The target is large ribosomal subunit protein uL23 from Caldanaerobacter subterraneus subsp. tengcongensis.

Target sequence: MEARDIIIRPVITEKSMNLMGDRKYTFIVDKRANKIEIKKAVEEIFGVKVEKVYTMNYKGKPKRMGKYEGRTESYKKAIVKLAPDSKGIEFFEGLQ

Starting nanobody, numbered sequentially: QVQLQESGGGLVQPGGSLRLSCAASGRTEGLPAAGWFRQAPGKGREFVASILLVNGSPDYTDSVKGRFTISRDNAKNTMYLQMNNLKPEDTATYYCARSPYFSFRGKQHDDYHWGQGTQVTVSS

This is the structural model for those sequences.
């Protein structure tokens, strides 16, 4: 699975932008990706050094789907903390 | 909001070359990928090539590999599509796009920002 298939999109909210002061950047990632794969993908895409990856799994909520009960799509969110000696992720820094 | 302007289209003979440009203006934050799509008459809009702006990593649809090269100049906020060995089947309106997603493959274009398009015609 290629890095751009693991890292789906950035999460840009007031909360995620506030975390950037602690060298933390937030992404929606592939549900199948583990922390090691996410770390490698972020390092490959952005040329940064990752210290730690935090993941959060969000379950879909019950929802009507025609004749069946279903769920909204589940997703995985990752917060990636960069090592103190790493450069930042410039893509995000232009937002502030 | 981002605005995208394509240029460089035209009429060329088979085997010829064209270079398309896509200049971006306005706010580009949150849009990590740029790319080109094309639409021939009577067909849907199809992916051609994309580039991750942060590292220059390209991706191509199979039919253009080895013939087309995508690149970017971040200082000019511009991306390019060098099209070599053009064939009649490359005839289409070419659209540049910016995306909040890192990959253009798969779903759905509702979140993309689009240019107006530039015509490429390959005819003997």
């Amino acid at each position: 699975m290629e890095a751009r298939d693991i890292i789906i999109r950035p999460v840009i909210t007031e909360k995620s932008m506030n975390l950037m002061g602690d060298r933390k950047y937030t992404f929606i990632v592939d549900k199948r990706a583990n922390k090691i794969e996410i770390k490698k993908a972020v390092e490959e895409i952005f040329g940064v050094k990752v210290e730690k990856v935090y993941t959060m799994n969000y379950k879909g909520k019950p929802k009507r789907m025609g004749k069946y009960e279903g769920r909204t799509e589940s997703y995985k969110k990752a917060i990636v903390k960069l090592a103190p000696d790493s450069k930042g992720i410039e893509f995000f820094e232009g937002l502030q | 909001q981002v605005q995208l302007q394509e240029s460089g289209g035209g009429l060329v003979q088979p085997g010829g070359s064209l270079r398309l440009s896509c200049a971006a203006s306005g706010r580009t934050e949150g849009l990590p990928a740029a790319g080109w799509f094309r639409q021939a008459p009577g067909k849907g809009r199809e992916f051609v090539a994309s580039i991750l702006l942060v590292n220059g990593s390209p991706d191509y649809t199979d039919s253009v590999k080895g013939r087309f090269t995508i690149s970017r100049d971040n200082a000019k906020n511009t991306m390019y599509l060098q099209m070599n060995n053009l064939k009649p089947e490359d005839t289409a309106t070419y659209y540049c796009a910016r995306s909040p997603y890192f990959s253009f493959r798969g779903k759905q274009h509702d979140d993309y920002h689009w240019g107006q398009g530039t015509q490429v015609t390959v005819s003997s």

All structures and binding effects described here are computed predictions, not experimental measurements.

## Mutant 1

P32A+F102L shrinks two binder side chains. P32 (CDR1) rests against target F91, while F102 (CDR3) contacts target R4, I7, I8, R9, P10, F27 and F46 and forms a backbone hydrogen bond with I8. Judged against the starting design, the pair confers greatly diminished predicted binding. No reliable pose emerges, possibly because leucine cannot fill the largely hydrophobic site of the phenyl ring.

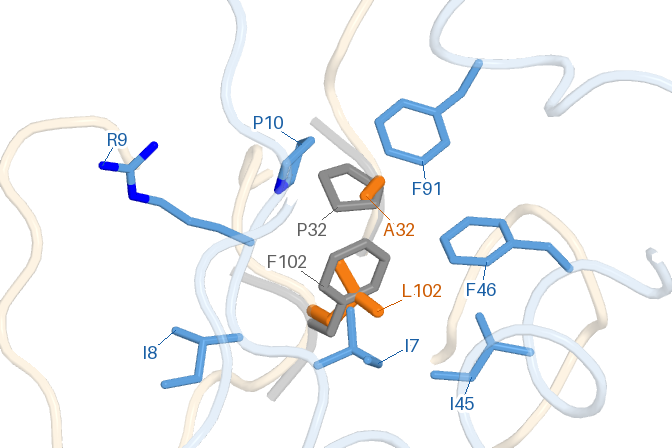
F102L and P32A near target I8, F46 and F91, with old side chains gray, new ones orange and target residues blue. Here and below, any dashes link polar atoms that lie close in one sampled model; the description keeps to bonds found in a majority of the models.

## Mutant 2

In G30Q+Y101E+H109R, G30 (CDR1) only grazes target I12 and F91, Y101 (CDR3) lies against target I8 and R9, and H109 (CDR3) makes no stable contact. This binder is predicted to outbind the starting design and is carried forward. Q30 packs against I12, and E101 keeps the tyrosine's contacts while adding a salt bridge to R9. R109 stays unengaged, and binder R105 pairs with target E2 but nears the like-charged R4. Added packing and charge pairing may both contribute.

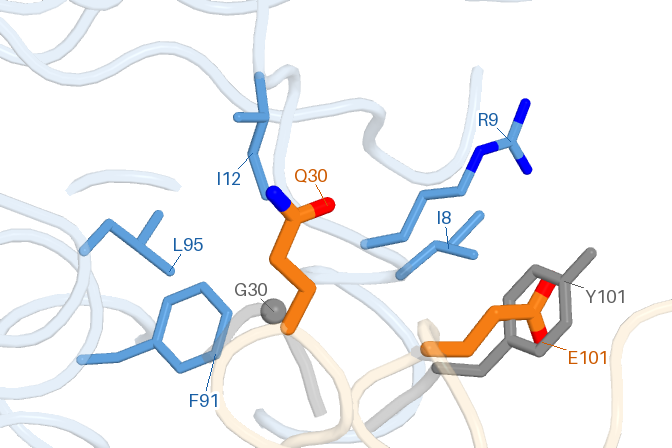
Y101E and G30Q with target I8, R9 and I12.

## Mutant 3

P32A+S103A+K107R alters the proline against target F91 and two CDR3 residues: S103, which brushes target R4, and the unengaged K107. The mutant underperforms the best design so far in modelled binding. A32 loosens from F91, and A103 and R107 make only glancing contacts. Binder Q30 reaches target L95, but R105 loses its salt bridge, so the gains may not cover the losses.

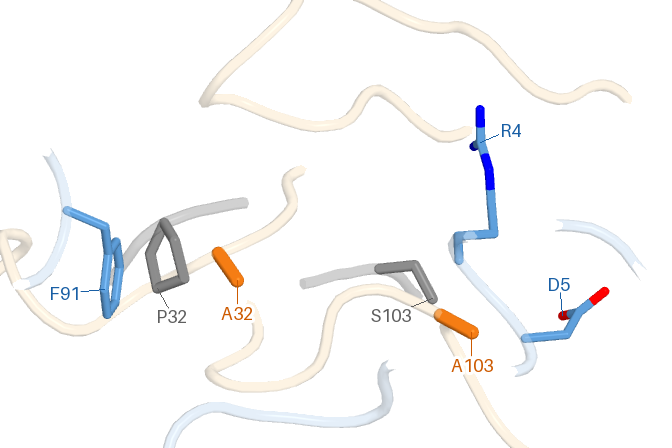
S103A and P32A with target R4, D5 and F91.

## Mutant 4

N55E+E101L+F102W replaces a CDR2 asparagine that hydrogen-bonds to the backbone of target I45, the glutamate paired with target R9, and the central phenylalanine. Following these mutations, the complex shows severely impaired predicted binding. The nanobody adopts a different pose, with W102 against target K63–M65 and Y68–R71, and L101 against R71 and E73. Tryptophan may be too large for the original site, although two polar interactions disappear as well.

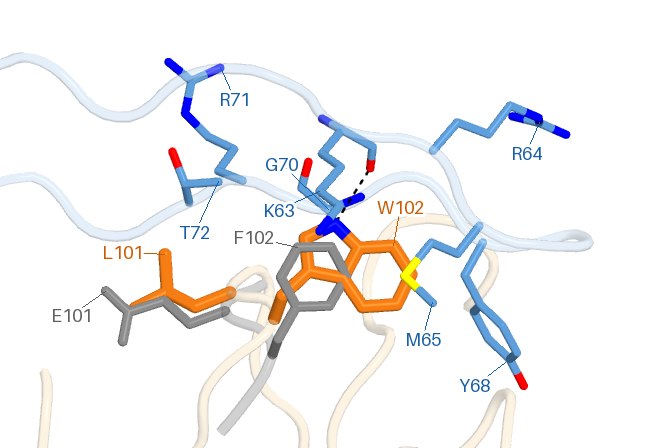
F102W and E101L near target K63, M65 and R71, with the old binder laid onto the new pose.

## Mutant 5

P32I+V54H enlarges the residues that contact target F91 and, from CDR2, target F46. Relative to the best design so far, it confers much weaker predicted binding. I32 adds contact with target P10, and H54 keeps F46 while hydrogen-bonding to the I45 backbone. These contacts do not explain the decline.

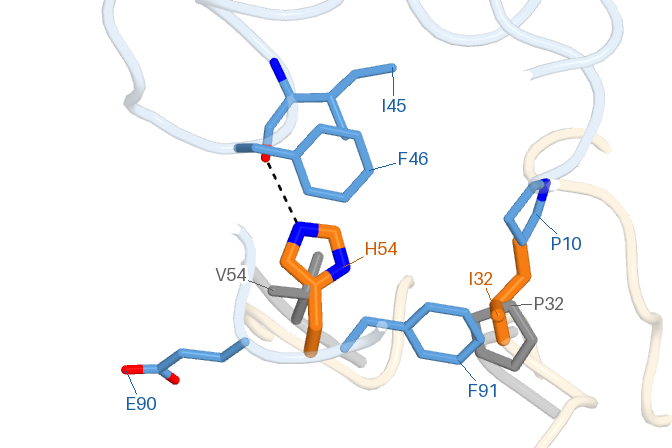
V54H and P32I with target P10, I45, F46 and F91.

## Mutant 6

P32A+F104L+K107R trims the proline beside target F91 and changes two CDR3 residues lacking stable contacts. The resulting binder is predicted to outbind the best design so far, and all three mutations are kept. A32 only skims F91, L104 and R107 remain unengaged, and binder R105 leaves target E2 and R4. However, binder Q30, L52 and F102 gain packing against target L95, I45 and R4, respectively. Mutant 3 differs only in having S103A instead of F104L, suggesting that these CDR3 positions influence the fit indirectly.

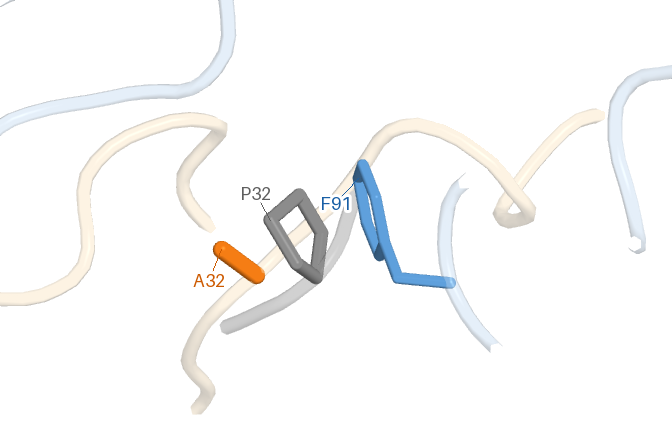
P32A beside target F91.

## Mutant 7

S57G+E101P changes a CDR2 serine that hydrogen-bonds to target R4 through both backbone and side chain, along with the glutamate against target I8 and R9. The mutant falls far short of the best design so far in computed binding, and no dependable pose is found. Glycine removes the hydroxyl, while proline may distort the backbone next to binder F102.

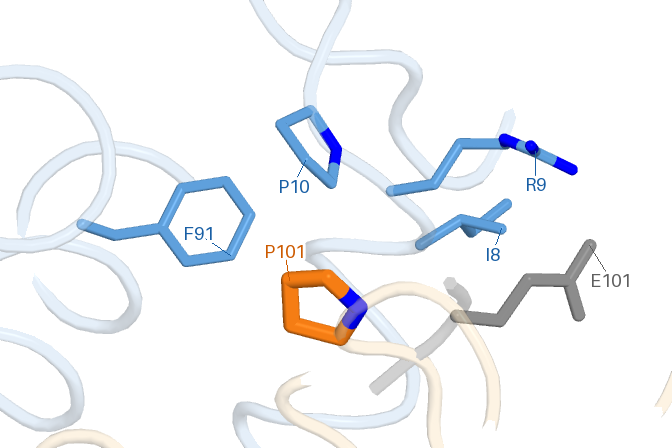
E101P near target I8 and R9, with the mutant laid onto the earlier design's pose.

## Mutant 8

L31Y+S57T+F102M changes a CDR1 leucine grazing target F91, the serine bonded to target R4, and the phenylalanine against target I7–P10. With these mutations, the complex shows sharply impaired predicted binding. Y31 gains nothing, and T57 loses both hydrogen bonds. M102 retains the backbone bond to I8 but packs only against R4, I7 and F46. Weakening two anchors together probably accounts for the drop.

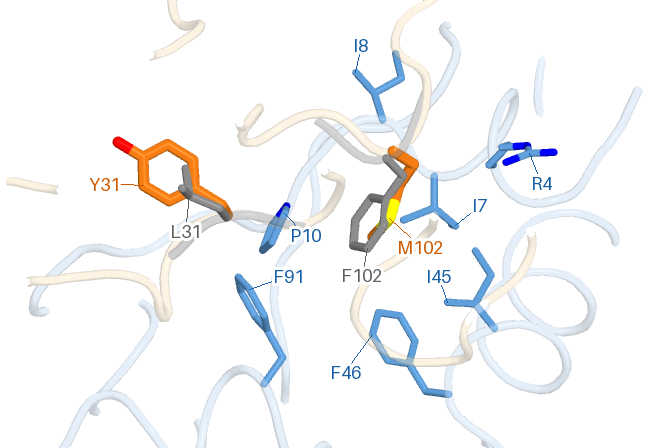
F102M and L31Y with target R4, I7, F46 and F91.

## Mutant 9

V54I+D59Q lengthens two CDR2 residues: V54, against target I45 and F46, and D59, in slight contact with target R4. Compared with the best design so far, it confers greatly reduced predicted binding. Q59 packs against R4 and hydrogen-bonds to target E2, but binder I54 and L52 lose I45, and S57 loses its side-chain bond to R4. Extra bulk may displace the loop.

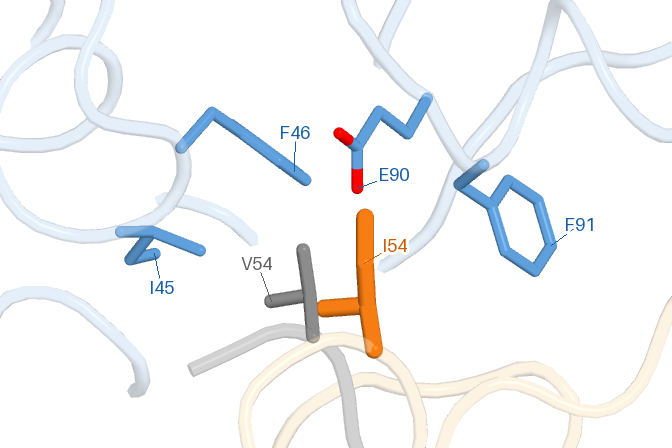
V54I with target I45 and F46.

## Mutant 10

L52M+E101M replaces the CDR2 leucine against target R4 and I45 and the glutamate that contacts target I8 and R9. This binder is predicted to roughly match the best design so far, which stays unchanged. M52 preserves the leucine's contacts, whereas M101 keeps only I8. The R9 salt bridge thus appears dispensable, unless M52 compensates for it.

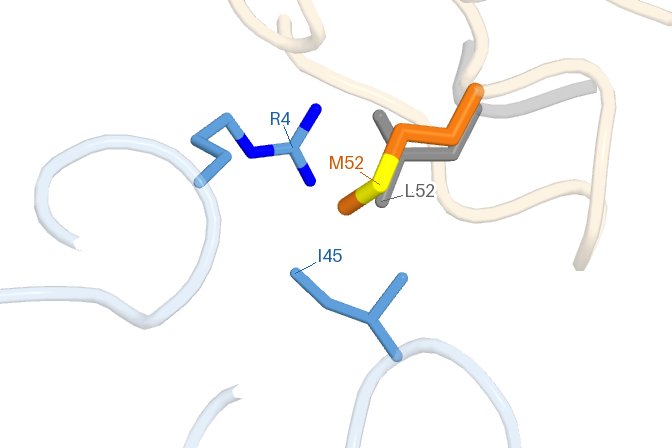
L52M with target R4 and I45.

## Mutant 11

Q30G+P58T+F102L alters the glutamine against target I12 and L95, a CDR2 proline whose backbone hydrogen-bonds to target R4, and the central phenylalanine. The mutant trails the best design so far in modelled binding. G30 makes only faint contacts, and binder T58 and S57 lose their backbone bonds to R4. L102 keeps its bond to target I8 but packs against just I7 and I45, again suggesting that leucine underfills this site.

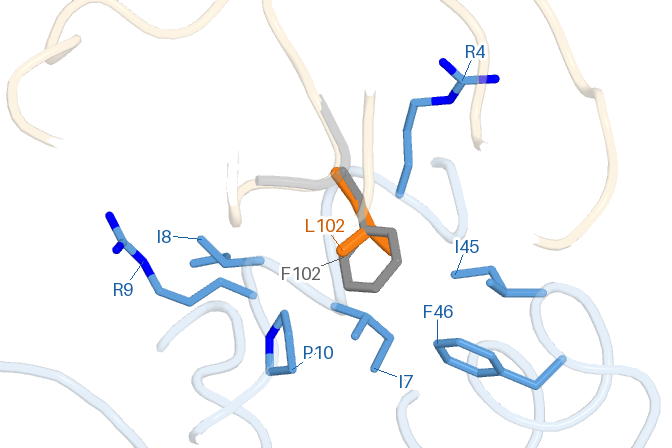
F102L with target I7, I8, I45 and F46.

## Mutant 12

S50D+L52A+N55A changes three CDR2 residues: S50 brushes target R4, L52 contacts R4 and target I45, and N55 bonds to the I45 backbone. Following the change, the complex shows impaired predicted binding. D50 forms a salt bridge with R4, but both alanines largely disengage, and hydrogen bonds from binder S57 and P58 to R4 are lost. The new charge pair apparently cannot replace this network.

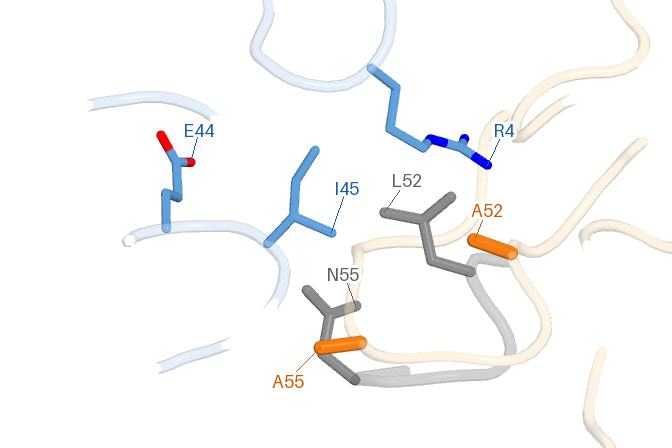
L52A and N55A with target R4, E44 and I45.

## Mutant 13

S57D+D59S+P100A replaces the serine bonded to target R4, the aspartate grazing it, and a CDR3 proline against target R9. Judged against the best design so far, it confers much poorer predicted binding. D57 keeps only the backbone bond and sits near the like-charged target E44, while S59 and A100 make marginal contacts. Repulsion and a less constrained CDR3 are plausible causes.

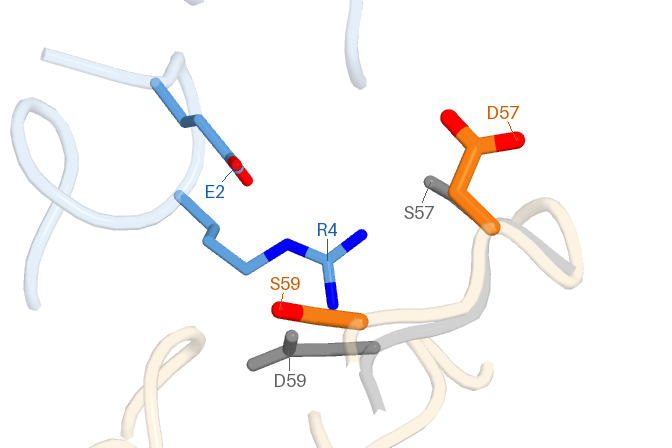
S57D and D59S with target E2 and R4.

## Mutant 14

S103A+Y112F removes two CDR3 hydroxyls, from a serine now packed against target R4 and a tyrosine without stable contact. This binder is predicted to outbind the best design so far and replaces it. A103 still contacts R4, F112 remains unengaged, and binder L52 loses target I45. Binder R107 now forms a salt bridge with target D5 and a hydrogen bond to the R4 backbone, the likely source of the gain. Mutant 3 also carried S103A, so its effect may depend on the surrounding residues.

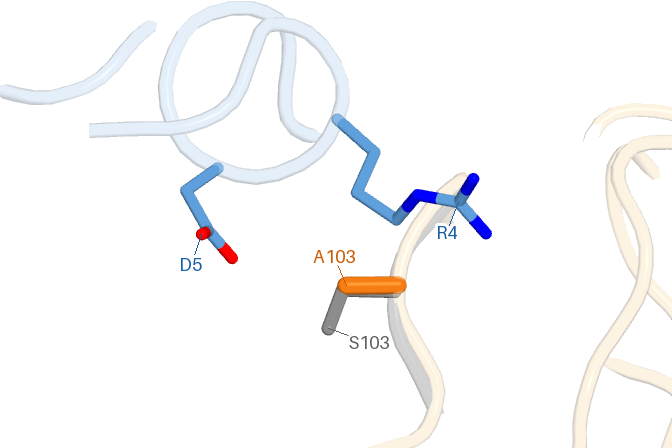
S103A with target R4 and D5.

## Mutant 15

S50Y+P58Q+P100K enlarges the serine brushing target R4, the proline whose backbone bonds to R4, and the proline lightly touching target R9 and P10. The mutant ranks far below the best design so far in computed binding and yields no credible pose. Tyrosine may crowd R4, lysine may repel R9, and losing both prolines could loosen the loops.

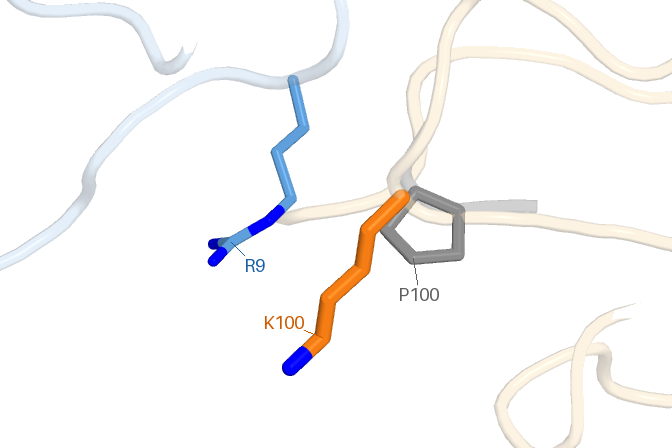
P100K beside target R9.

## Mutant 16

Q30G+E101Y+R107K restores three starting residues, replacing side chains that contact target I12 and L95, I8 and R9, and R4 and D5, respectively. After these reversions, the complex shows impaired predicted binding. G30 merely skims the surface, Y101 packs without a salt bridge, and K107 loses both polar interactions. Since mutant 10 tolerates losing the R9 bridge, positions 30 and 107 may matter more.

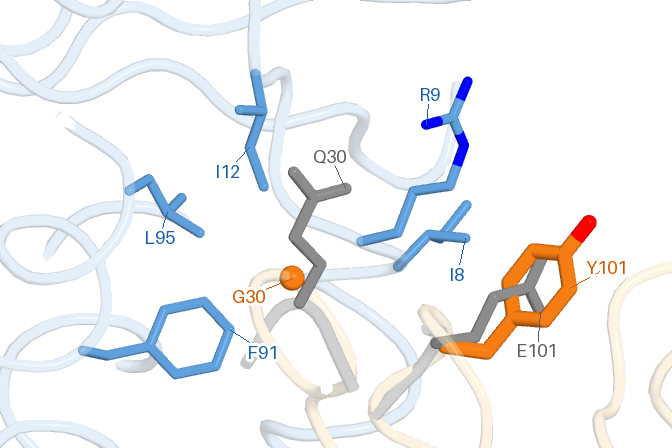
Q30G and E101Y with target I8, R9, I12 and L95.

## What the predictions favor

The best design overall is mutant 14, which carries G30Q+P32A+Y101E+S103A+F104L+K107R+H109R+Y112F. It has a confidently modelled interface and far better predicted binding than the starting design.

Final sequence: QVQLQESGGGLVQPGGSLRLSCAASGRTEQLAAAGWFRQAPGKGREFVASILLVNGSPDYTDSVKGRFTISRDNAKNTMYLQMNNLKPEDTATYYCARSPEFALRGRQRDDFHWGQGTQVTVSS

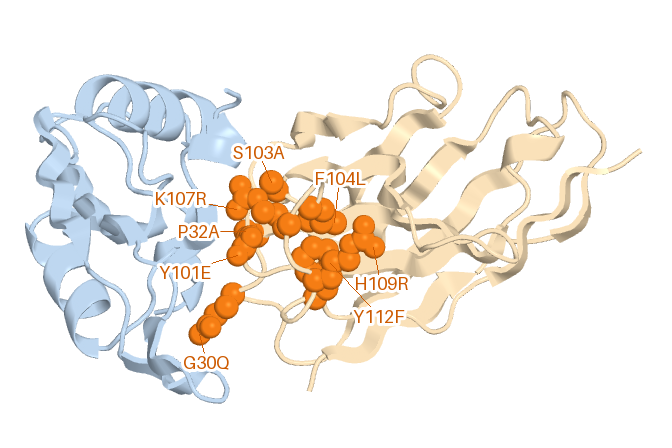
The final complex, with target pale blue, binder pale orange and side chains that differ from the start as orange spheres.

Because mutations always came in groups, individual preferences are inferences. The predictions favor phenylalanine at binder position 102, covering target R4, I7–P10, F27 and F46, with its backbone bonded to the strand residue I8. Every mutant with leucine, methionine or tryptophan there fares worse.

The helical target residue R4 is the other focus, held by hydrogen bonds from binder S57 and P58 and packing from A103 and leucine, or methionine, at 52. Compact V54 and hydrogen-bonding N55 suit the neighboring target I45 and F46. Around this core, the predictions favor binder Q30 reaching target I12 and L95, R107 pairing with target D5, and a side chain at 101 that contacts target I8, with glutamate also pairing with R9.

Changes to avoid include added bulk at binder position 54, replacement of S57 (notably by an acid near target E44), loss of the prolines at 58 and 100, and a proline at 101.